Biochemist: The target is a cation transporter from Peptostreptococcaceae, possibly just one domain of it, and the binder is a nanobody, numbered sequentially along its chain.

Target: MGACSISKKEIILGGLNCAHCAEVINEKVSKLEEIEYCNLNFINKKLTLEIACDSNIDEDLVIKKVIKMINDIEPGLDIKVLRDEKIKNKEVEITLGGLNCAHC

Starting nanobody: QVQLAETGGGLVQPGGARTLSCAASESLSSFFYLGWYRQAPGKPRELVAEIFDDSHTDYGDSLKGRFTISRDNAANTVNLQMNNLAPEDTALYYCNAMELEDYRVPNYWGQGTQVTVSS

Predicted complex (target, then binder):
């Protein structure tokens, strides 16, 4: 098995004003097989997703499915997809290889 | 400013067929999502049919087999073929389109076209 990294996506749900609709969105999106983490913050209208680590998953299609699911629950929202950071689990392991000598 | 314009509505006899068309002011390739919705008086708006840019389609409950969504790239329209129409299909039919841009997902609606199936 090759190494892979979890993809974090943030989506802003402009115009979201129904707390019940927000609960339904969070519940239904979290049930998608491709989604390992889902949290909808109603105060800042931000949906945070972590997409499963699988080389066969098309992340763009997953986002399109999520956008469509949101539109089914509350049509007419102004949805904005924010850019994410792709390589989170590698941040703590960056070292200068071969430069970690005892003299230094 | 994308504009969507629906045509093809009107009065239809029970059991009849009709094709609705939605013309867009931009190329259909700009949209990752195109859909048809309908709303009857006193009822919520509901999905009729949808098509994604990868050609994945889906339909509202109990509409499969009677309704078909398609793109006509030459005419720059998304079309809804409706067969075996019944009075319960009477509604205002709306076209919907969504774009996917960096940090934005613009969402457009047409004004709708009325389909009335006589009783």
């Amino acid at each position: 098995m090759g190494a892979c990294s979890i993809s974090k996506k943030e989506i802003i749900l402009g115009g979201l004003n129904c707390a019940h609709c927000a609960e339904v969105i969070n519940e239904k999106v979290s049930k998608l097989e491709e989604i390992e983490y889902c949290n909808l913050n109603f105060i800042n209208k931000k949906l945070t997703l972590e997409i499963a680590c699988d080389s066969n998953i098309d992340e763009d299609l997953v986002i399109k499915k999520v956008i469509k699911m949101i539109n089914d629950i509350e049509p007419g929202l102004d949805i904005k997809v924010l850019r994410d950071e792709k390589i989170k689990n590698k941040e703590v392991e960056i070292t200068l290889g071969g430069l970690n000598c005892a003299h230094c | 400013q994308v504009q969507l314009a629906e045509t093809g509505g009107g009065l239809v006899q029970p059991g009849g067929a009709r094709t609705l068309s939605c013309a867009a002011s931009e190329s259909l390739s700009s949209f990752f999502y195109l859909g048809w919705y309908r709303q009857a008086p006193g009822k919520p708006r509901e999905l009729v049919a949808e098509i994604f840019d990868d050609s994945h389609t889906d339909y509202g409950d109990s509409l499969k087999g009677r309704f078909t969504i398609s793109r006509d790239n030459a005419a720059n329209t998304v079309n809804l073929q409706m067969n075996n129409l019944a009075p319960e299909d009477t509604a205002l039919y709306y076209c919907n389109a969504m774009e996917l841009e960096d940090y934005r997902v613009p969402n457009y609606w047409g004004q709708g076209t009325q389909v009335t199936v006589s009783s």

Where is the site?

Structural biologist: It spans the target's helical stretch from D60 to D72, the strand from I79 to V81, and the flanking loops. All structures and outcomes here are computed, so they are predictions of binding rather than measurements.

Biochemist: Each trial changes the reference, our best nanobody so far, and the contact partners we name belong to the target. First is S55G in CDR2, where serine has no lasting contact.

Structural biologist: The change is predicted to be neutral. Glycine finds no partner either, so the starting design remains the reference.

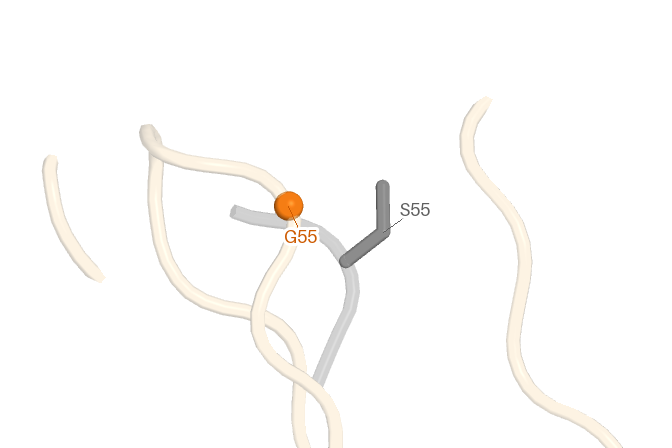
S55G, with no target residue near enough to draw; close-ups show old side chains in gray, new ones in orange and target residues in blue. Only one of the repeated predictions is pictured each time, with dashes for its possible hydrogen bonds; only those that persist from model to model count as bonds in the text.

Biochemist: What about Y33D in CDR1? The tyrosine rests against K68.

Structural biologist: That is predicted to be strongly deleterious, leaving no reliable pose. Aspartate could pair with lysine's charge, but probably cannot replace the nonpolar contact with its hydrocarbon stem.

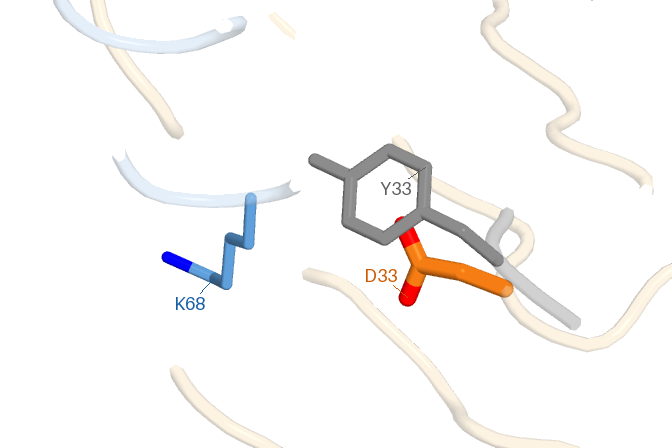
Y33D with target K68.

Biochemist: Next come F52W in CDR2 and Y103W in CDR3, whose original rings touch K64 and K80, respectively.

Structural biologist: Together they are predicted to be neutral. W52 reaches K64, K65 and K68, while W103 meets R83 and forms a backbone hydrogen bond with V81. Bigger rings fit without apparent gain.

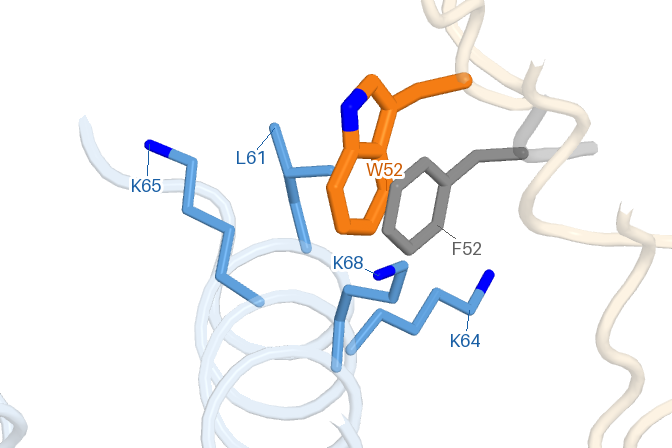
F52W with target L61, K64, K65 and K68.

Biochemist: And L28I, at a CDR1 position without steady contacts, with F52D, replacing the ring against K64?

Structural biologist: The prediction is again neutral. I28 stays uninvolved, D52 forms a salt bridge with K68, and the binder's Y33 and Y37 gain hydrogen bonds. These may offset the lost ring.

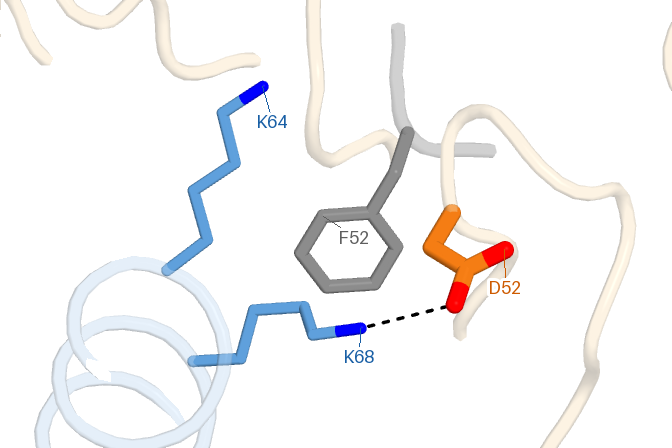
F52D with target K64 and K68.

Biochemist: Now D53E in CDR2 and L100Y in CDR3. D53 forms a salt bridge with K64; L100 grazes K64, I67 and V81.

Structural biologist: No real difference is predicted. E53 keeps the bridge and Y100 lies against K64 and V81, but the binder's F52 loses K64, so gains and losses may cancel.

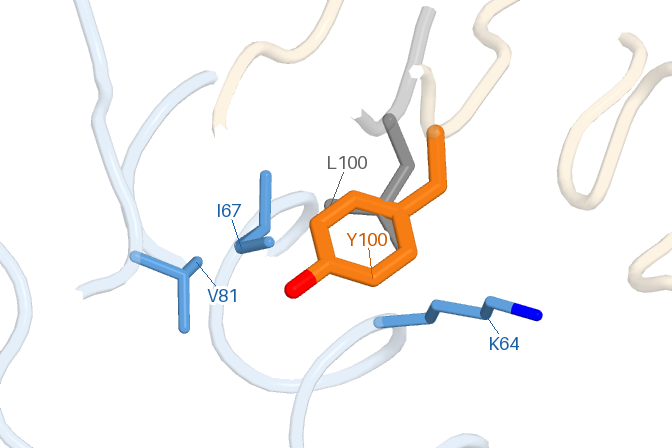
L100Y with target K64, I67 and V81.

Biochemist: What does Y103D do, removing the ring beside K80?

Structural biologist: It is predicted to be neutral. D103 makes a backbone hydrogen bond with V81, which needs no particular side chain, so the ring seems dispensable.

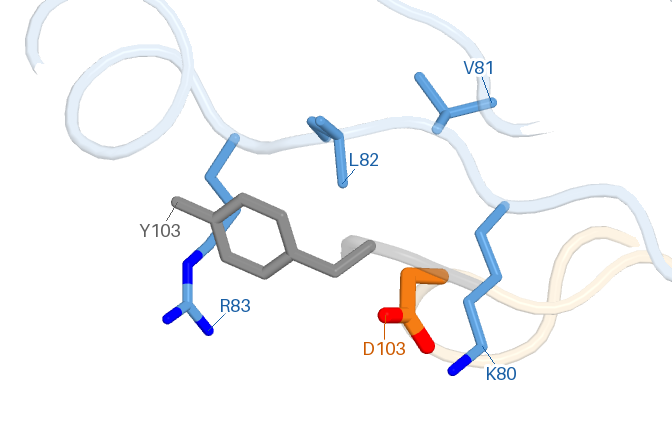
Y103D with target K80, V81, L82 and R83.

Biochemist: Take F32L with F52S. F32, in CDR1, sits against K64 and I67, and F52 against K64.

Structural biologist: This pair is predicted to be severely deleterious, with no dependable placement. Losing both rings probably uncovers too much of the helix, though neither change can be blamed alone.

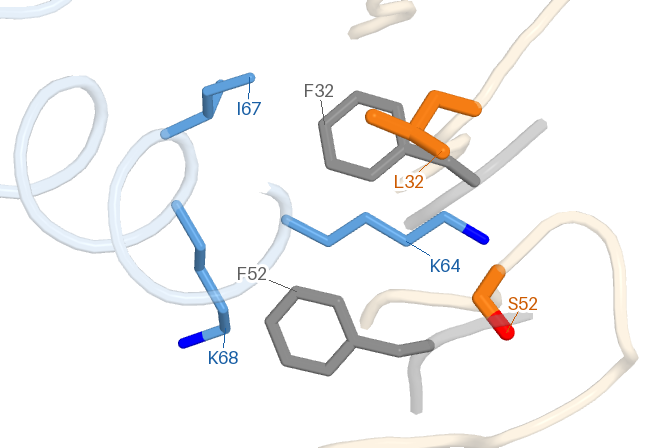
F32L and F52S with target K64, I67 and K68.

Biochemist: And F52A by itself, trimming that contact with K64?

Structural biologist: Deleterious, the model predicts, and the pose becomes uncertain. Alanine presumably offers neither an aromatic surface for the lysines nor aspartate's compensating charge.

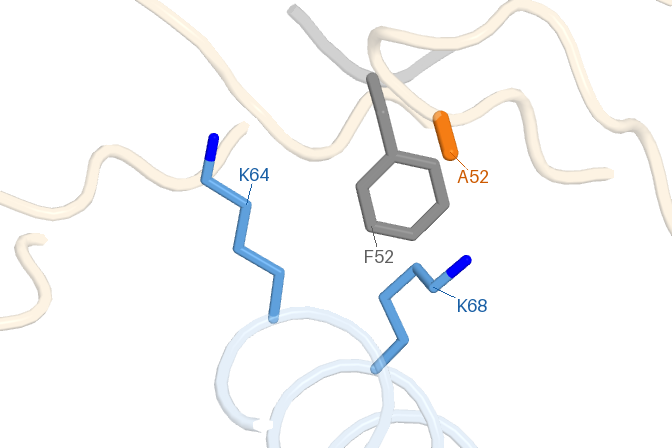
F52A with target K64 and K68.

Biochemist: Suppose F52D is paired with R104I in CDR3. The old residues touch K64 and K80, respectively.

Structural biologist: That combination is predicted to be neutral. D52 again bridges to K68, the binder's Y37 and N96 hydrogen-bond with N71, and I104 only brushes I79 and K80. Arginine's contact looks replaceable.

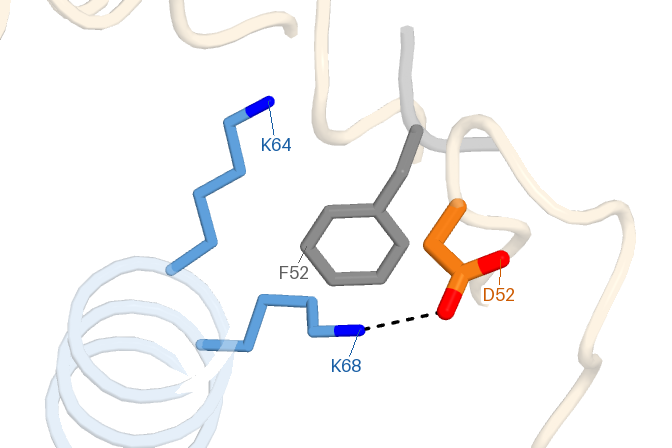
F52D with target K64 and K68.

Biochemist: How about R104P, putting proline where arginine meets K80?

Structural biologist: It too comes out neutral in the prediction. Proline skims G76 and L77, while the binder's D58 gains a salt bridge with K65, perhaps compensating.

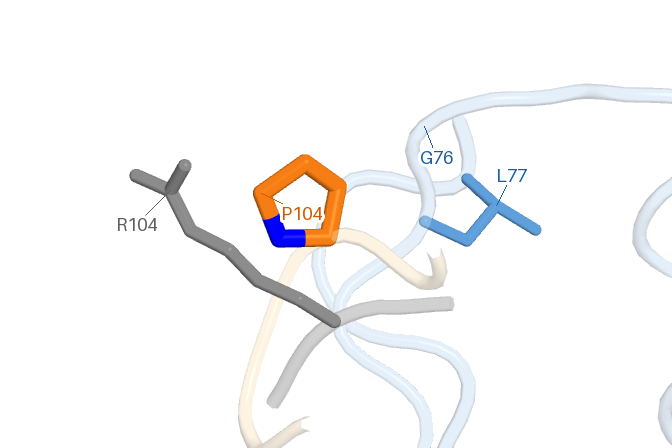
R104P with target G76 and L77, the old binder overlaid on the new pose.

Biochemist: Then F32V with M98F in CDR3? F32 contacts K64 and I67; M98 contacts I67 and N71.

Structural biologist: They are predicted to be deleterious, and no convincing pose emerges. Valine may be too short or phenylalanine too bulky around I67; the trial cannot separate them.

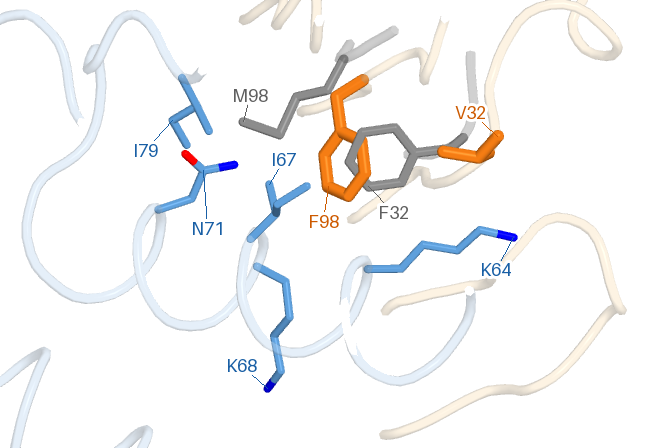
M98F and F32V with target K64, I67, K68, N71 and I79.

Biochemist: Next are R104M and N107M, both in CDR3. R104 leans on K80, and N107 just reaches N71.

Structural biologist: The predicted effect is neutral. M104 lightly touches D78 and I79, and M107 remains marginal at N71, suggesting that neither carries much of the interface.

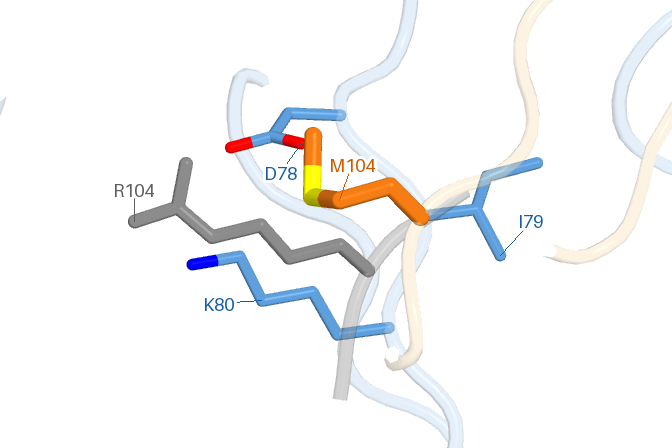
R104M with target D78, I79 and K80.

Biochemist: What if Y33Q replaces the ring against K68?

Structural biologist: A heavily deleterious effect is predicted, without a trustworthy pose. Glutamine is uncharged yet fares like aspartate, which points to lost nonpolar surface.

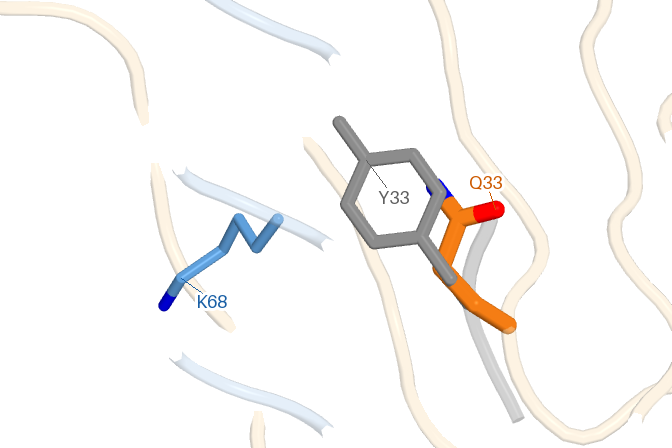
Y33Q with target K68.

Biochemist: And Y33D with N96I in CDR3? Y33 touches K68, while N96 is only just within reach of N71.

Structural biologist: The pair is predicted to be strongly deleterious, with the placement unresolved. Y33D did that alone, so we learn little about N96I.

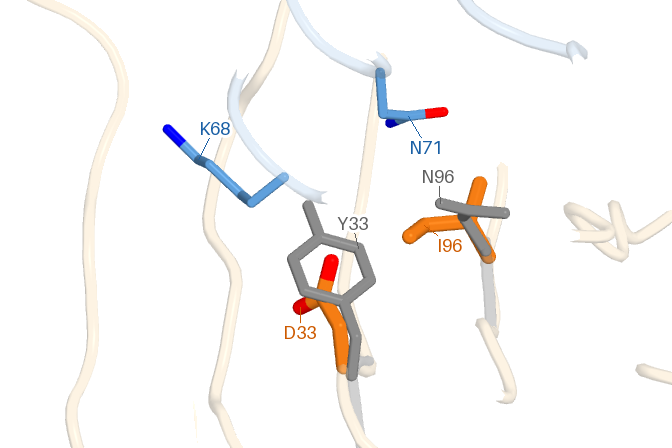
Y33D and N96I with target K68 and N71, overlaid on the earlier design's pose.

Biochemist: What about R104Q, again at the K80 contact?

Structural biologist: It is predicted to be sharply deleterious, and the model cannot settle on a pose. The contacts don't explain this, since isoleucine, proline and methionine were tolerated.

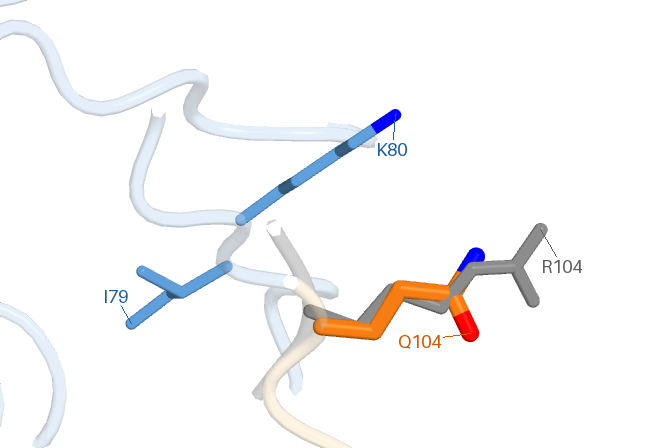
R104Q with target I79 and K80, overlaid on the earlier design's pose.

Biochemist: Now S55G with M98L. S55 has no steady partner, and M98 lies against I67 and N71.

Structural biologist: This is predicted to be beneficial, and both changes enter the reference. L98 contacts K68, and the binder's Y103 gains a backbone hydrogen bond with I79. S55G alone was neutral, so leucine is the likelier cause, perhaps seating CDR3 better.

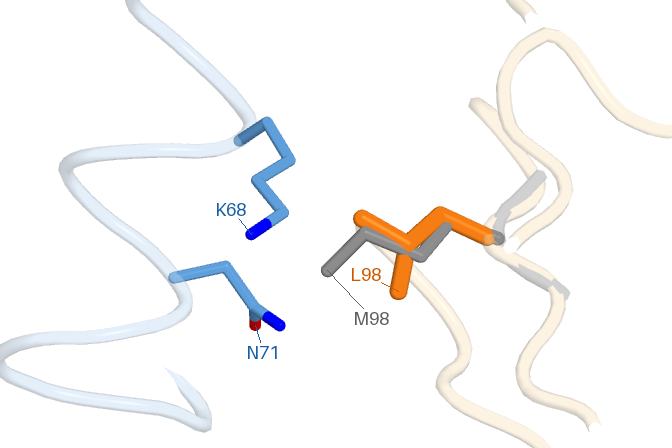
M98L with target K68 and N71, the old binder overlaid on the new pose.

Biochemist: On that background, D53L? The aspartate touches K64 and forms a salt bridge with it.

Structural biologist: The change is predicted to be strongly deleterious, with no credible pose, so the reference stands. Glutamate kept the bridge and was tolerated, suggesting that the negative charge matters.

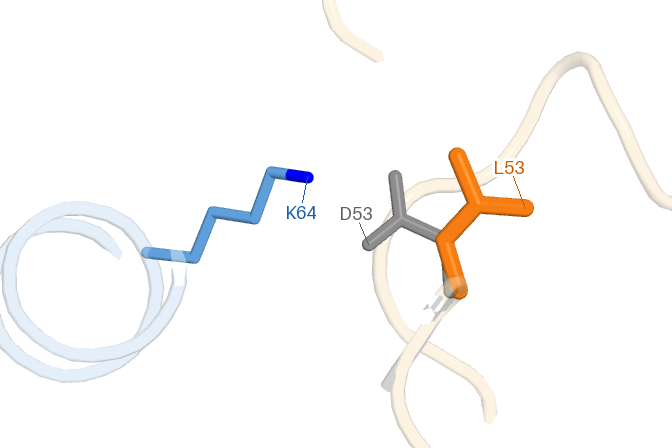
D53L with target K64, overlaid on the earlier design's pose.

Biochemist: And Y33L, where the tyrosine still meets K68?

Structural biologist: It is predicted to be highly beneficial and joins the reference. Leucine keeps the K68 contact as the pose shifts. The binder's framework Y37 trades its hydrogen bond with K68 for bonds to N71 and contact with P75, and the binder's D54 leaves the like-charged target D58. A smaller but still nonpolar side chain probably permits this better fit.

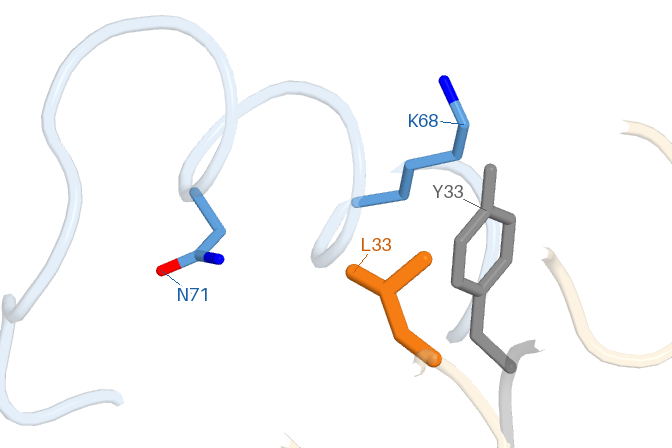
Y33L with target K68 and N71.

Biochemist: What about L100Y with R104I? In this reference, L100 touches K64 and R104 grazes I79.

Structural biologist: Together they are predicted to be beneficial and are kept. Y100 spreads across D60, I63, K64, I67 and V81, while I104 has no stable partner. The binder's D102 gains a salt bridge with R83, though its V105 loses a backbone hydrogen bond with I79. The broad ring contact is a plausible cause, but neither change is isolated, and each appeared earlier in a neutral pair.

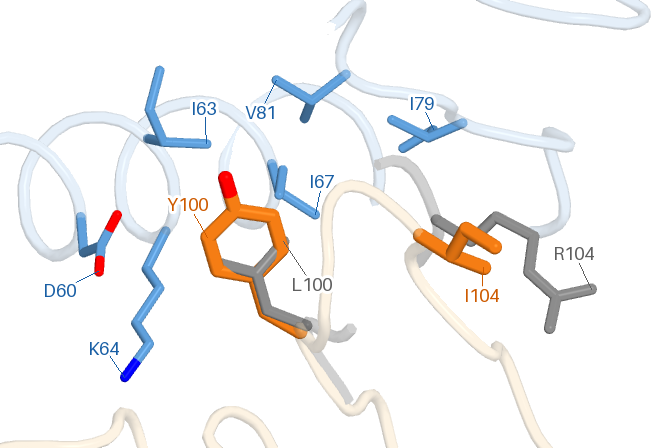
L100Y and R104I with target D60, I63, K64, I67, I79 and V81.

Biochemist: Which design is best overall?

Structural biologist: That one, carrying Y33L, S55G, M98L, L100Y and R104I. It is predicted to be far better than the start, with a confidently modelled interface.

Final nanobody: QVQLAETGGGLVQPGGARTLSCAASESLSSFFLLGWYRQAPGKPRELVAEIFDDGHTDYGDSLKGRFTISRDNAANTVNLQMNNLAPEDTALYYCNALEYEDYIVPNYWGQGTQVTVSS

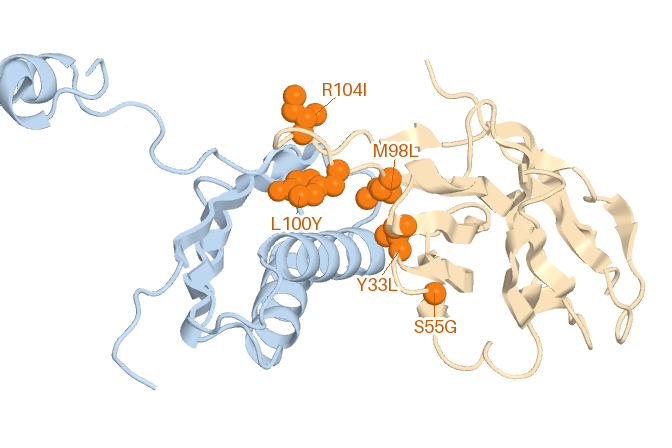
The final complex, with the target pale blue, the binder pale orange and side chains that differ from the start as orange spheres.

Biochemist: So what does this target want from a binder?

Structural biologist: The predictions favor nonpolar cover for the stems of the target's K64 and K68, with acids at their charged tips. On the binder, that means F32, leucine at 33 and a ring at 52, although aspartate can substitute there, plus an acid at 53 for K64. The binder's E50 and D58 pair with K68.

They also favor leucine at binder position 98 and, in the final setting, tyrosine at 100 across the target's helix and strand. The binder's V105 covers I67 and I79, its Y37 and N96 hydrogen-bond with N71, and its D102 pairs with R83. Position 103 looks permissive.

In the binder, the predictions argue against aspartate or glutamine at 33, alanine at 52, losing the charge at 53, glutamine at 104, and shrinking F32 alongside F52S or M98F.